# Nanobody substitutions against a Nonomuraea STAS domain protein

The target is a STAS domain-containing protein from Nonomuraea: MLRVTVRRDRSAVVVALKGELDLHTQPLAEDAFAQVLTETAPHPSGVIADLSELTFCDSTGLSALISARHRLAADGRPLVLAGVHDRVTQVLSLTGLDRVFGCYATVAEAASALDQDG

The starting nanobody, numbered sequentially along its chain: QVQLQESGGGLVQAGGSLRLSCAASEHTDSLNVVGWFRQAPGKEREFVAAIVLSVDRIYYADSVKGRFTISRDNAKRTQYLQMSSLKPEDTAVYYCAALPPNEISDGAKDFEYWGQGTQVTVSS

The predicted pose of the binder on its target:
């Protein structure tokens, strides 16, 4: 089971993932990121994937993040990861995604990093 | 508050068809995920089908793929579950459900808005 929530945090959009992110649930994450792309964004803000409430993740589920990053970059929006902790860090390291994404412990840190890039 | 009302349930022989309807109140313009769950006696409520309206994505449970079709008439704020090739194991109370705006989920516990349910009984 996966619950995905989309919200604004200042100029950034936060996509929060709660529960299990795997082959079965990855389409839910993809749909949330696709929803972000259909909204009218007024400026080059960033998108933050909040992984802090993931209870399970594997490399197959995380593939949704790679696809989202590619599409968001084409729309001029960076995608960074927040809530990167022991379980999430392990899978990111095994997949090499920790070298692909900016990774932060908290949403606040991720949001600050996106602001400084402006 | 969002209000959902199901109709179309009933008794049908195995192999038959039914179409369920779910009408939503005028407060549904912000809904994004609408769908169907079912609960058989002695079992937990299980996901059947849903539409993610913002991206026009449809999901089906494996147990109903190829037999059930979900659709929506946006002008009437109504979604339909066309059930075909019905089996006795499809017997359940069917619930229309929706998520709050900006949420996407496949878990019943995450759905906030529920209809009262309509009984579908498939005889052998």
């Amino acid at each position: 089971m996966l619950r995905v929530t989309v919200r604004r945090d200042r100029s950034a959009v936060v996509v929060a993932l709660k529960g299990e992110l795997d082959l079965h649930t990855q389409p839910l994450a993809e749909d949330a990121f696709a929803q972000v792309l259909t909204e009218t964004a007024p400026h080059p803000s960033g998108v933050i994937a909040d992984l802090s409430e993931l209870t399970f993740c594997d490399s197959t589920g995380l593939s949704a993040l790679i696809s989202a990053r590619h599409r968001l970059a084409a729309d001029g929006r960076p995608l960074v990861l927040a809530g990167v902790h022991d379980r999430v860090t392990q899978v990111l390291s095994l997949t090499g995604l920790d070298r692909v994404f900016g990774c932060y412990a908290t949403v606040a840190e991720a949001a600050s990093a996106l602001d400084q890039d402006g | 508050q969002v209000q959902l009302q199901e109709s179309g349930g009933g008794l049908v022989q195995a192999g038959g068809s039914l179409r369920l309807s779910c009408a939503a109140s005028e407060h549904t313009d912000s809904l994004n995920v609408v769908g169907w769950f079912r609960q058989a006696p002695g079992k937990e409520r299980e996901f059947v089908a849903a539409i993610v309206l913002s991206v026009d994505r449809i999901y089906y449970a494996d147990s109903v793929k190829g037999r059930f079709t979900i659709s929506r008439d946006n002008a009437k704020r109504t979604q339909y579950l066309q059930m075909s090739s019905l089996k006795p194991e499809d017997t359940a109370v069917y619930y229309c459900a929706a998520l709050p705006p900006n949420e996407i989920s496949d878990g019943a516990k995450d759905f906030e808005y529920w209809g009262q349910g309509t009984q579908v009984t498939v005889s052998s």

All structures and binding effects here are computed estimates that still need testing at the bench.

## I104N

Q: Judge the I104N mutant: does predicted binding to the target drop?

A: Yes, it drops steeply. In the binder's CDR3, Ile104 makes a backbone hydrogen bond with Val4 on a target strand, while resting against Leu28, Asp31 and Ala32 of a target helix. With asparagine, the model finds no reliable binding arrangement. A polar amide is probably a poor substitute on this largely nonpolar patch.

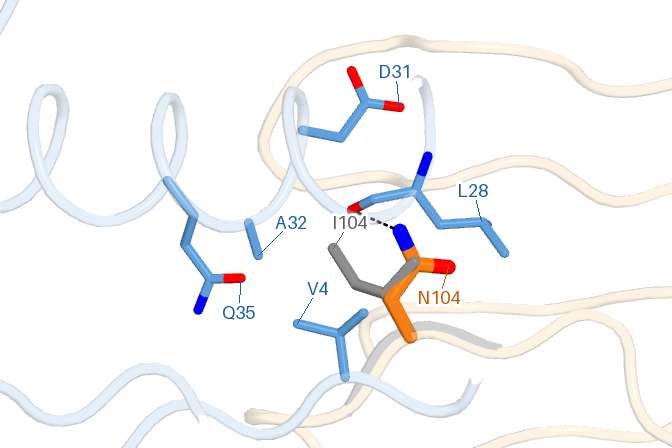
I104N beside target Val4, Leu28, Asp31, Ala32 and Gln35, with the old side chain gray, the new one orange and the target's residues blue. The close-ups each come from a single predicted structure, whose polar contacts are dashed; the text goes by what most predictions agree on, which may be fewer bonds.

## I104K

Q: In the computational model, does I104K tighten or loosen the complex?

A: It loosens it greatly, and again the nanobody's placement is uncertain. Lysine could in principle pair with the target's Asp31, but it also brings a charge toward Leu28 and Ala32. Both substitutions suggest that this position needs a hydrophobic side chain.

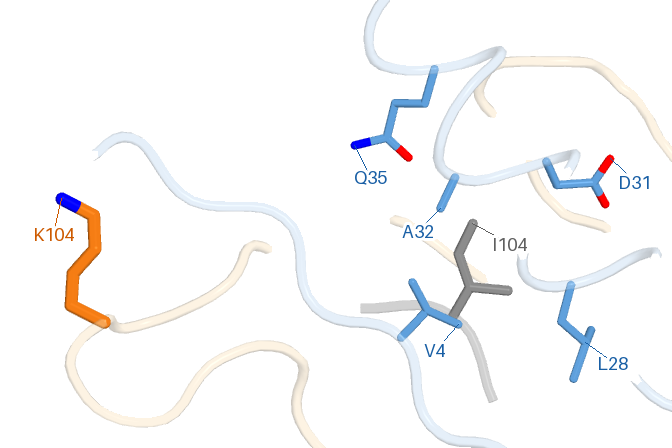
I104K laid onto the earlier design's pose, near target Val4, Leu28, Asp31, Ala32 and Gln35.

## D110T

Q: I'm tempted to drop D110T from the panel. Would that mean missing a better binder?

A: No, drop it; predicted binding declines sharply. Asp110 of CDR3 lies against the target's Arg3, and the threonine mutant has no dependable docking. Although no salt bridge is modelled here, a negative charge near that arginine may help hold the loop in place.

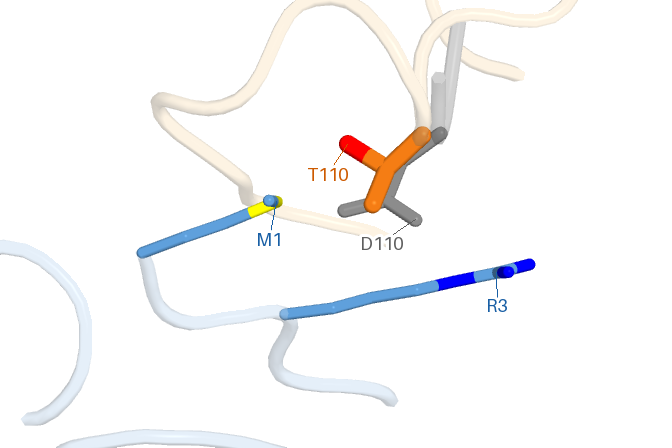
D110T with target Met1 and Arg3.

## D106Y

Q: Consider D106Y: does predicted binding fall?

A: Yes, it falls. Asp106 in CDR3 touches the target's Leu28, and tyrosine does too, so the contacts do not explain the loss. The large, rigid ring may fit awkwardly. The starting design remains the current lead.

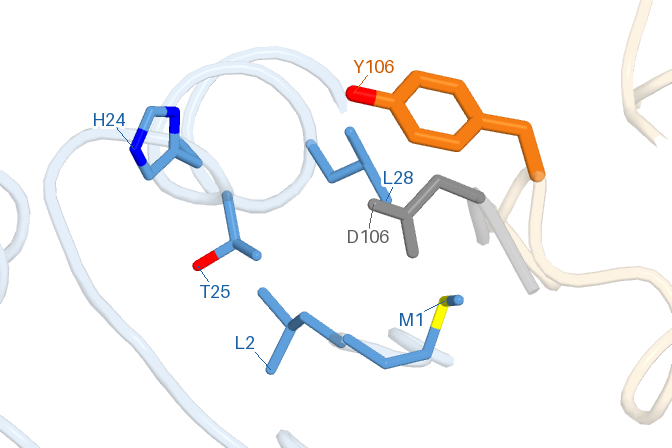
D106Y among target Met1, Leu2, His24, Thr25 and Leu28.

## G107N

Q: Does G107N tighten or loosen the modelled complex?

A: It tightens it. Gly107 in CDR3 only grazes the target's Met1, whereas asparagine settles against it. Adding a side chain where there was none plausibly extends the interface. This mutant becomes the current lead.

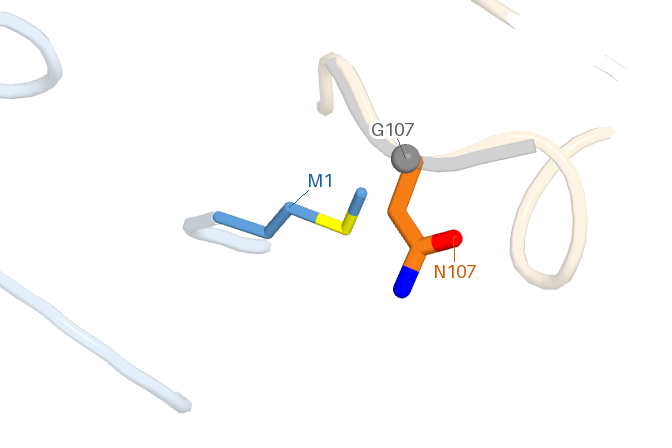
G107N next to target Met1.

## D56G + R57S

Q: Suppose I leave out D56G + R57S. Would I miss a better binder?

A: Yes, keep it; it is predicted to bind better. In CDR2, neither aspartate nor glycine at 56 holds a lasting contact with the target. Arg57 lies against the target's Asp31 and forms a salt bridge, which serine replaces with a hydrogen bond. Glycine may relax the loop, or serine may be easier to accommodate, but the two effects cannot be separated. Both substitutions join G107N in the current lead.

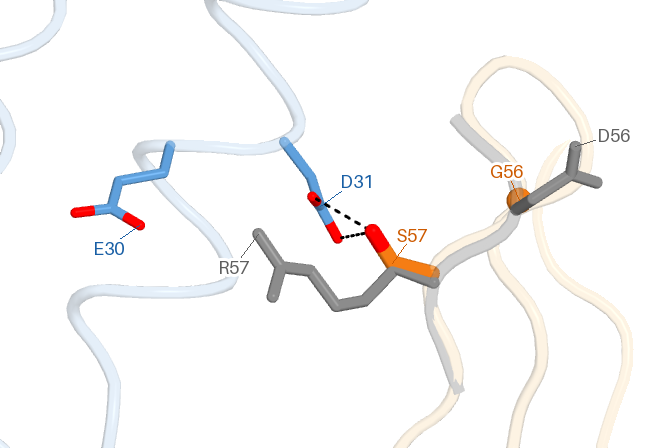
D56G + R57S near target Glu30 and Asp31.

## E112A

Q: Judge E112A: does predicted binding weaken?

A: No, it holds about steady. Neither glutamate nor alanine at this CDR3 position consistently touches the target, so there is apparently little to gain or lose. The current lead keeps Glu112.

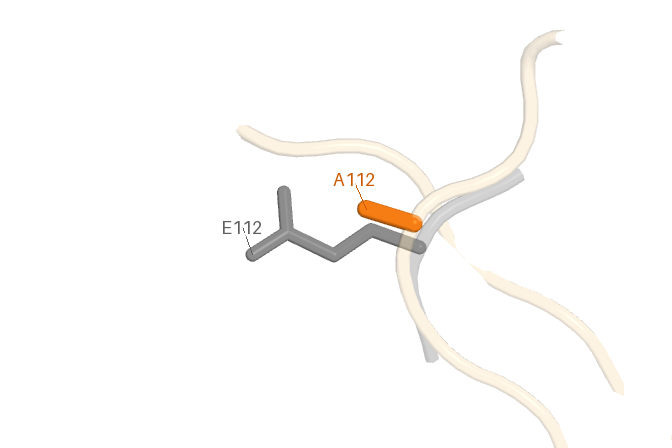
E112A, with no target residue close enough to be drawn.

## N32R

Q: In the model, is the complex tighter or looser with N32R?

A: Much looser. Asn32 in CDR1 hydrogen-bonds to Gln35 on the target helix, and with arginine no convincing complex emerges. Arginine can donate hydrogen bonds too, but it may be too long for a gap that suits a short amide.

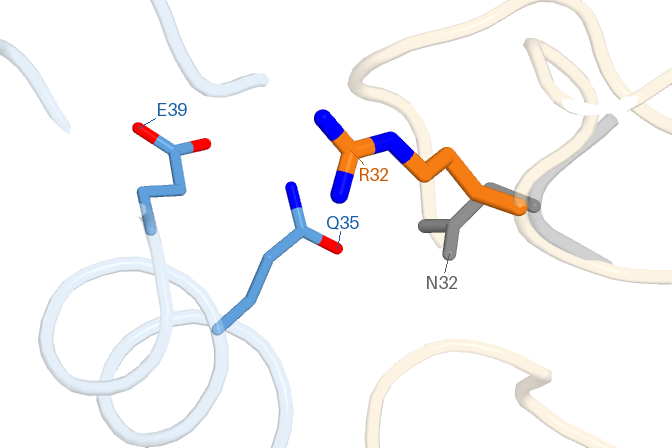
N32R with target Gln35 and Glu39.

## Y59D + E103S

Q: I'm tempted to drop Y59D + E103S. Would that cost us a better binder?

A: No; predicted binding is far weaker. Tyr59 in CDR2 covers the target's Pro27, Leu28 and Asp31, and hydrogen-bonds to Asp31 and the Pro27 backbone. Aspartate keeps none of this. In CDR3, Glu103 forms a salt bridge with target Arg3 and touches Thr5, while serine offers only a hydrogen bond to Arg3. Losing the tyrosine looks more costly, though this pair cannot prove it.

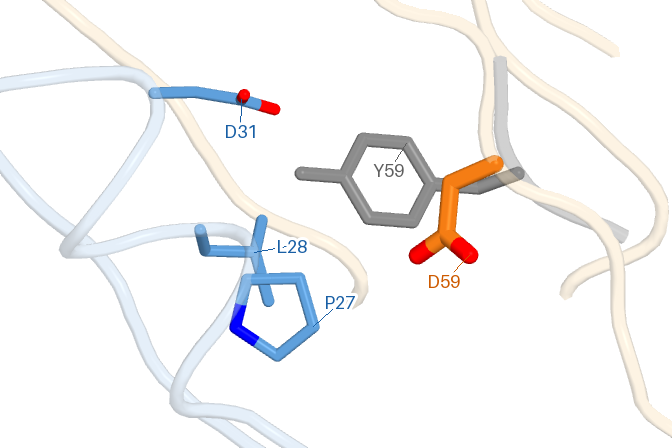
The Y59D substitution beside target Pro27, Leu28 and Asp31.

## E103T

Q: Take E103T: does predicted binding drop?

A: No, it stays about the same. Threonine gives up the salt bridge to the target's Arg3 but still sits against Thr5. That bridge appears dispensable, which points further toward Tyr59 as the main loss in the previous mutant. The current lead keeps Glu103.

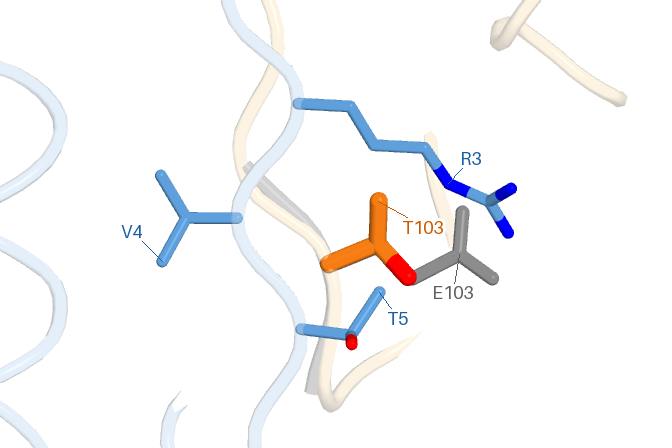
E103T alongside target Arg3, Val4 and Thr5.

## Y59T + E103W

Q: Does Y59T + E103W tighten or loosen the computed complex?

A: It loosens it severely, leaving no trustworthy placement from which to read contacts. Threonine is probably too short to reproduce Tyr59's reach across the target helix, and tryptophan may crowd the strand at Arg3 and Thr5. Either or both could be responsible.

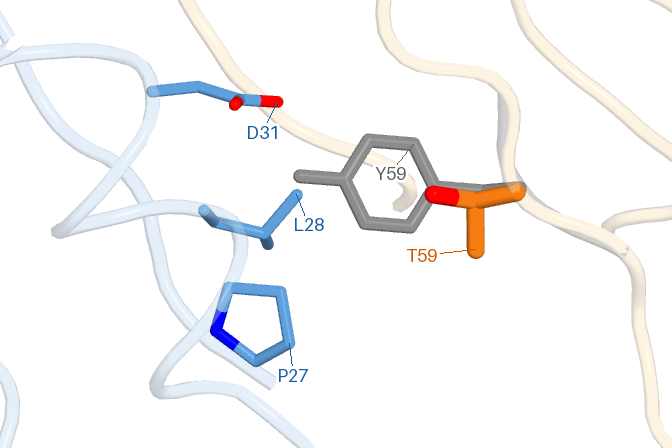
Y59T laid onto the earlier design's pose, with target Pro27, Leu28 and Asp31.

## Y59W

Q: If I cut Y59W from the panel, do I miss a better binder?

A: No, cut it; predicted binding declines. Tryptophan still leans on the target's Leu28 and Asp31 and hydrogen-bonds to Asp31. However, it loses both the packing against Pro27 and the bond to its backbone. An aromatic ring seems to do part of the job, with tyrosine's shape and hydroxyl supplying the rest.

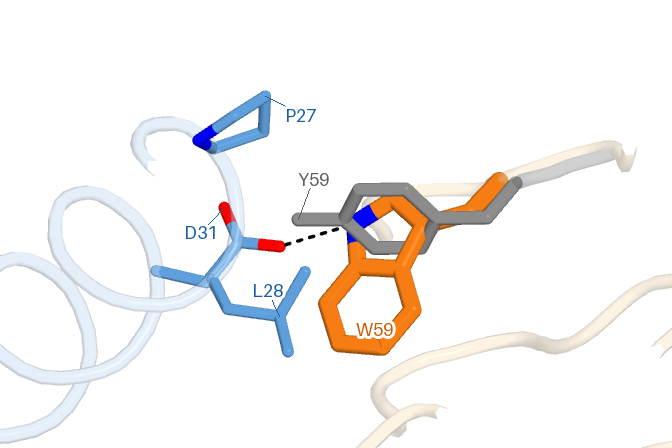
Y59W against target Pro27, Leu28 and Asp31.

## D106L

Q: Judge D106L: does predicted binding go down?

A: No, it climbs. In the current lead, Asp106 touches the target's Leu28 and also hydrogen-bonds to the Leu2 backbone. Leucine keeps only the Leu28 contact, and binder Tyr59 no longer packs against Asp31. A better hydrophobic match with Leu28 presumably outweighs these losses. Given the earlier tyrosine result, size and shape seem to matter too. D106L joins the current lead.

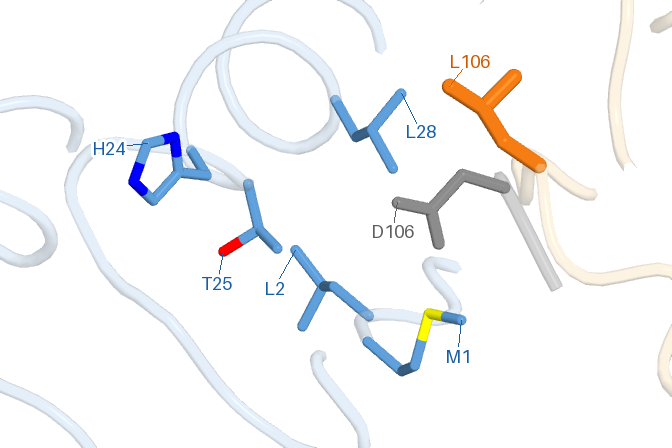
D106L among target Met1, Leu2, His24, Thr25 and Leu28.

## S105F

Q: In the computational model, does S105F tighten or loosen the complex?

A: It loosens it greatly. Ser105 in CDR3 sits against the target's Arg3. Phenylalanine does as well, but binder Asp110 loses its contact with that arginine. The ring may push the two apart, which would fit the large predicted loss with D110T.

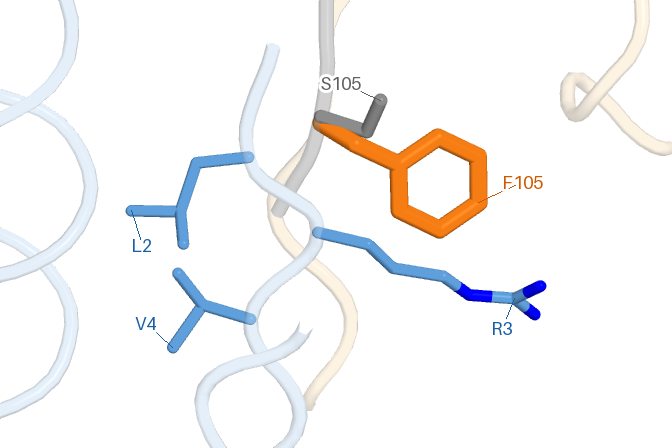
S105F beside target Leu2, Arg3 and Val4.

## S57D

Q: I'm tempted to drop S57D. Would a better binder go with it?

A: No, it is predicted to bind about the same. Ser57 hydrogen-bonds to the target's Asp31, whereas aspartate rests against it, bringing two negative charges close. The contacts do not explain why this costs so little; perhaps water screens the repulsion. Ser57 stays in the current lead.

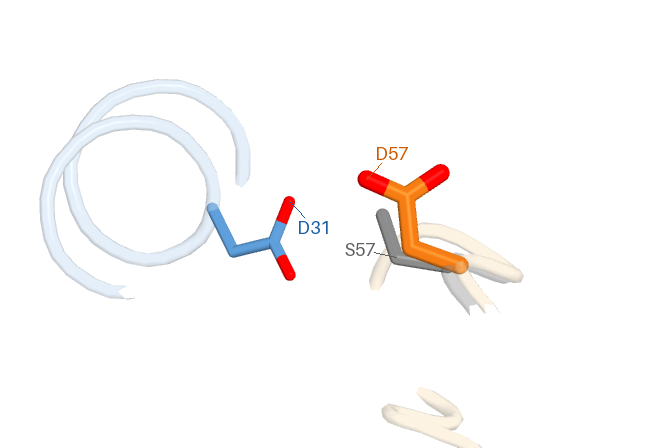
S57D next to target Asp31.

## V55A + S57Y

Q: Consider V55A + S57Y: does predicted binding drop?

A: Yes, steeply. Val55 in CDR2 nestles against the target's Asp31, Ala34 and Gln35, and alanine loses that hold. Tyr57 lies on Asp31 and Ala34 but lacks serine's hydrogen bond. Binder Asn32 and Asn102 also lose their hydrogen bonds to Gln35, suggesting a wider shift along the helix. Neither substitution is tested alone, so neither can take the blame.

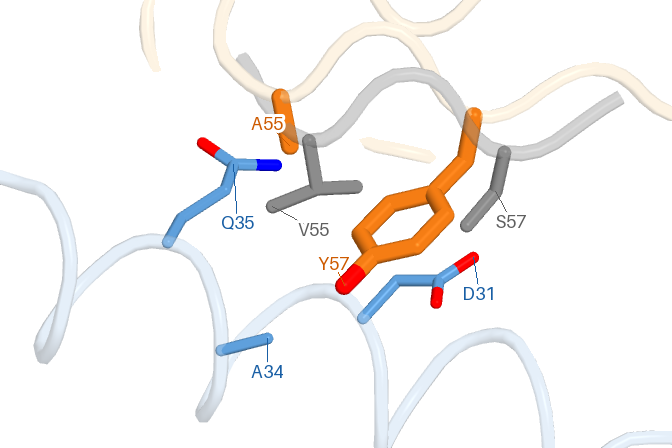
V55A + S57Y with target Asp31, Ala34 and Gln35.

## S57H

Q: Does S57H tighten or loosen the modelled complex?

A: Neither; it is essentially unchanged. Histidine preserves the hydrogen bond to the target's Asp31 and adds some packing against it, with no clear benefit. Position 57 seems tolerant of quite different polar side chains, and the current lead keeps serine.

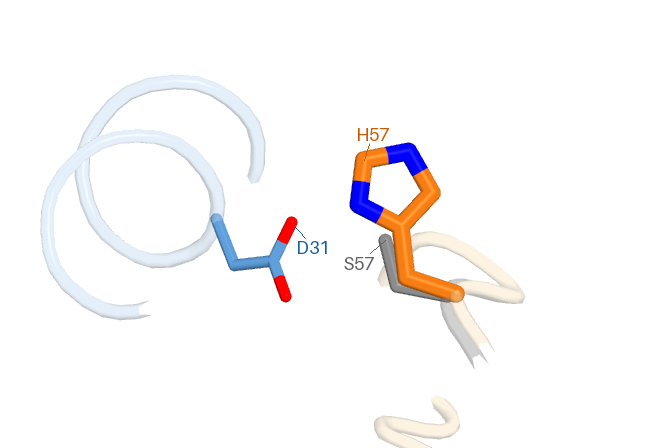
S57H next to target Asp31.

## What this target wants

The best design carries D56G + R57S + D106L + G107N and is predicted to bind far better than the start, with a confidently modelled interface.

Its sequence is: QVQLQESGGGLVQAGGSLRLSCAASEHTDSLNVVGWFRQAPGKEREFVAAIVLSVGSIYYADSVKGRFTISRDNAKRTQYLQMSSLKPEDTAVYYCAALPPNEISLNAKDFEYWGQGTQVTVSS

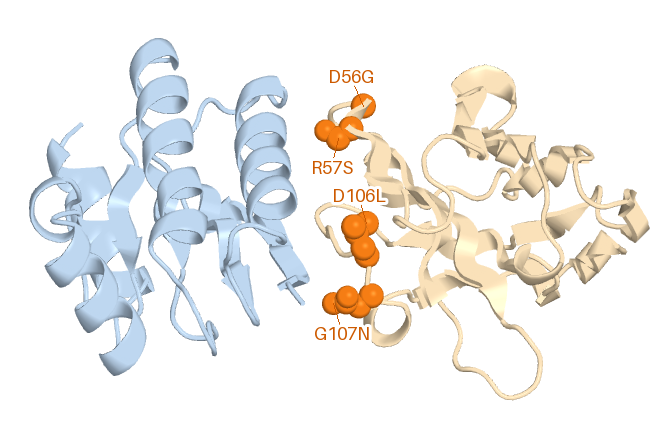
The whole final complex, with the target pale blue, the binder pale orange and the side chains that differ from the start as orange spheres.

The predictions favor a binder that grips both the target's N-terminal strand and its helix from Pro27 to Gln35. In CDR3, Asn102 and Ile104 pair backbone to backbone with target Val6 and Val4. Branched hydrophobic side chains suit binder positions 104 and 106, both against target Leu28. Small Ser105 and acidic Asp110 suit target Arg3, and Asn107 adds contact with Met1.

Along the helix, the predictions favor binder Tyr59 for reaching both Pro27 and Asp31, and short, polar Asn32 for Gln35. Binder Ser54 also hydrogen-bonds to Gln35 but is never varied, while the case for Val55 and Gly56 rests on paired substitutions. There is more freedom at 57 (serine, aspartate or histidine), 103 (glutamate or threonine) and 112 (glutamate or alanine), and the salt bridges from 57 and 103 appear optional.

The predictions argue against polar or charged residues at 104, bulky rings at 105 or 106, arginine at 32, and giving up Tyr59 or Asp110.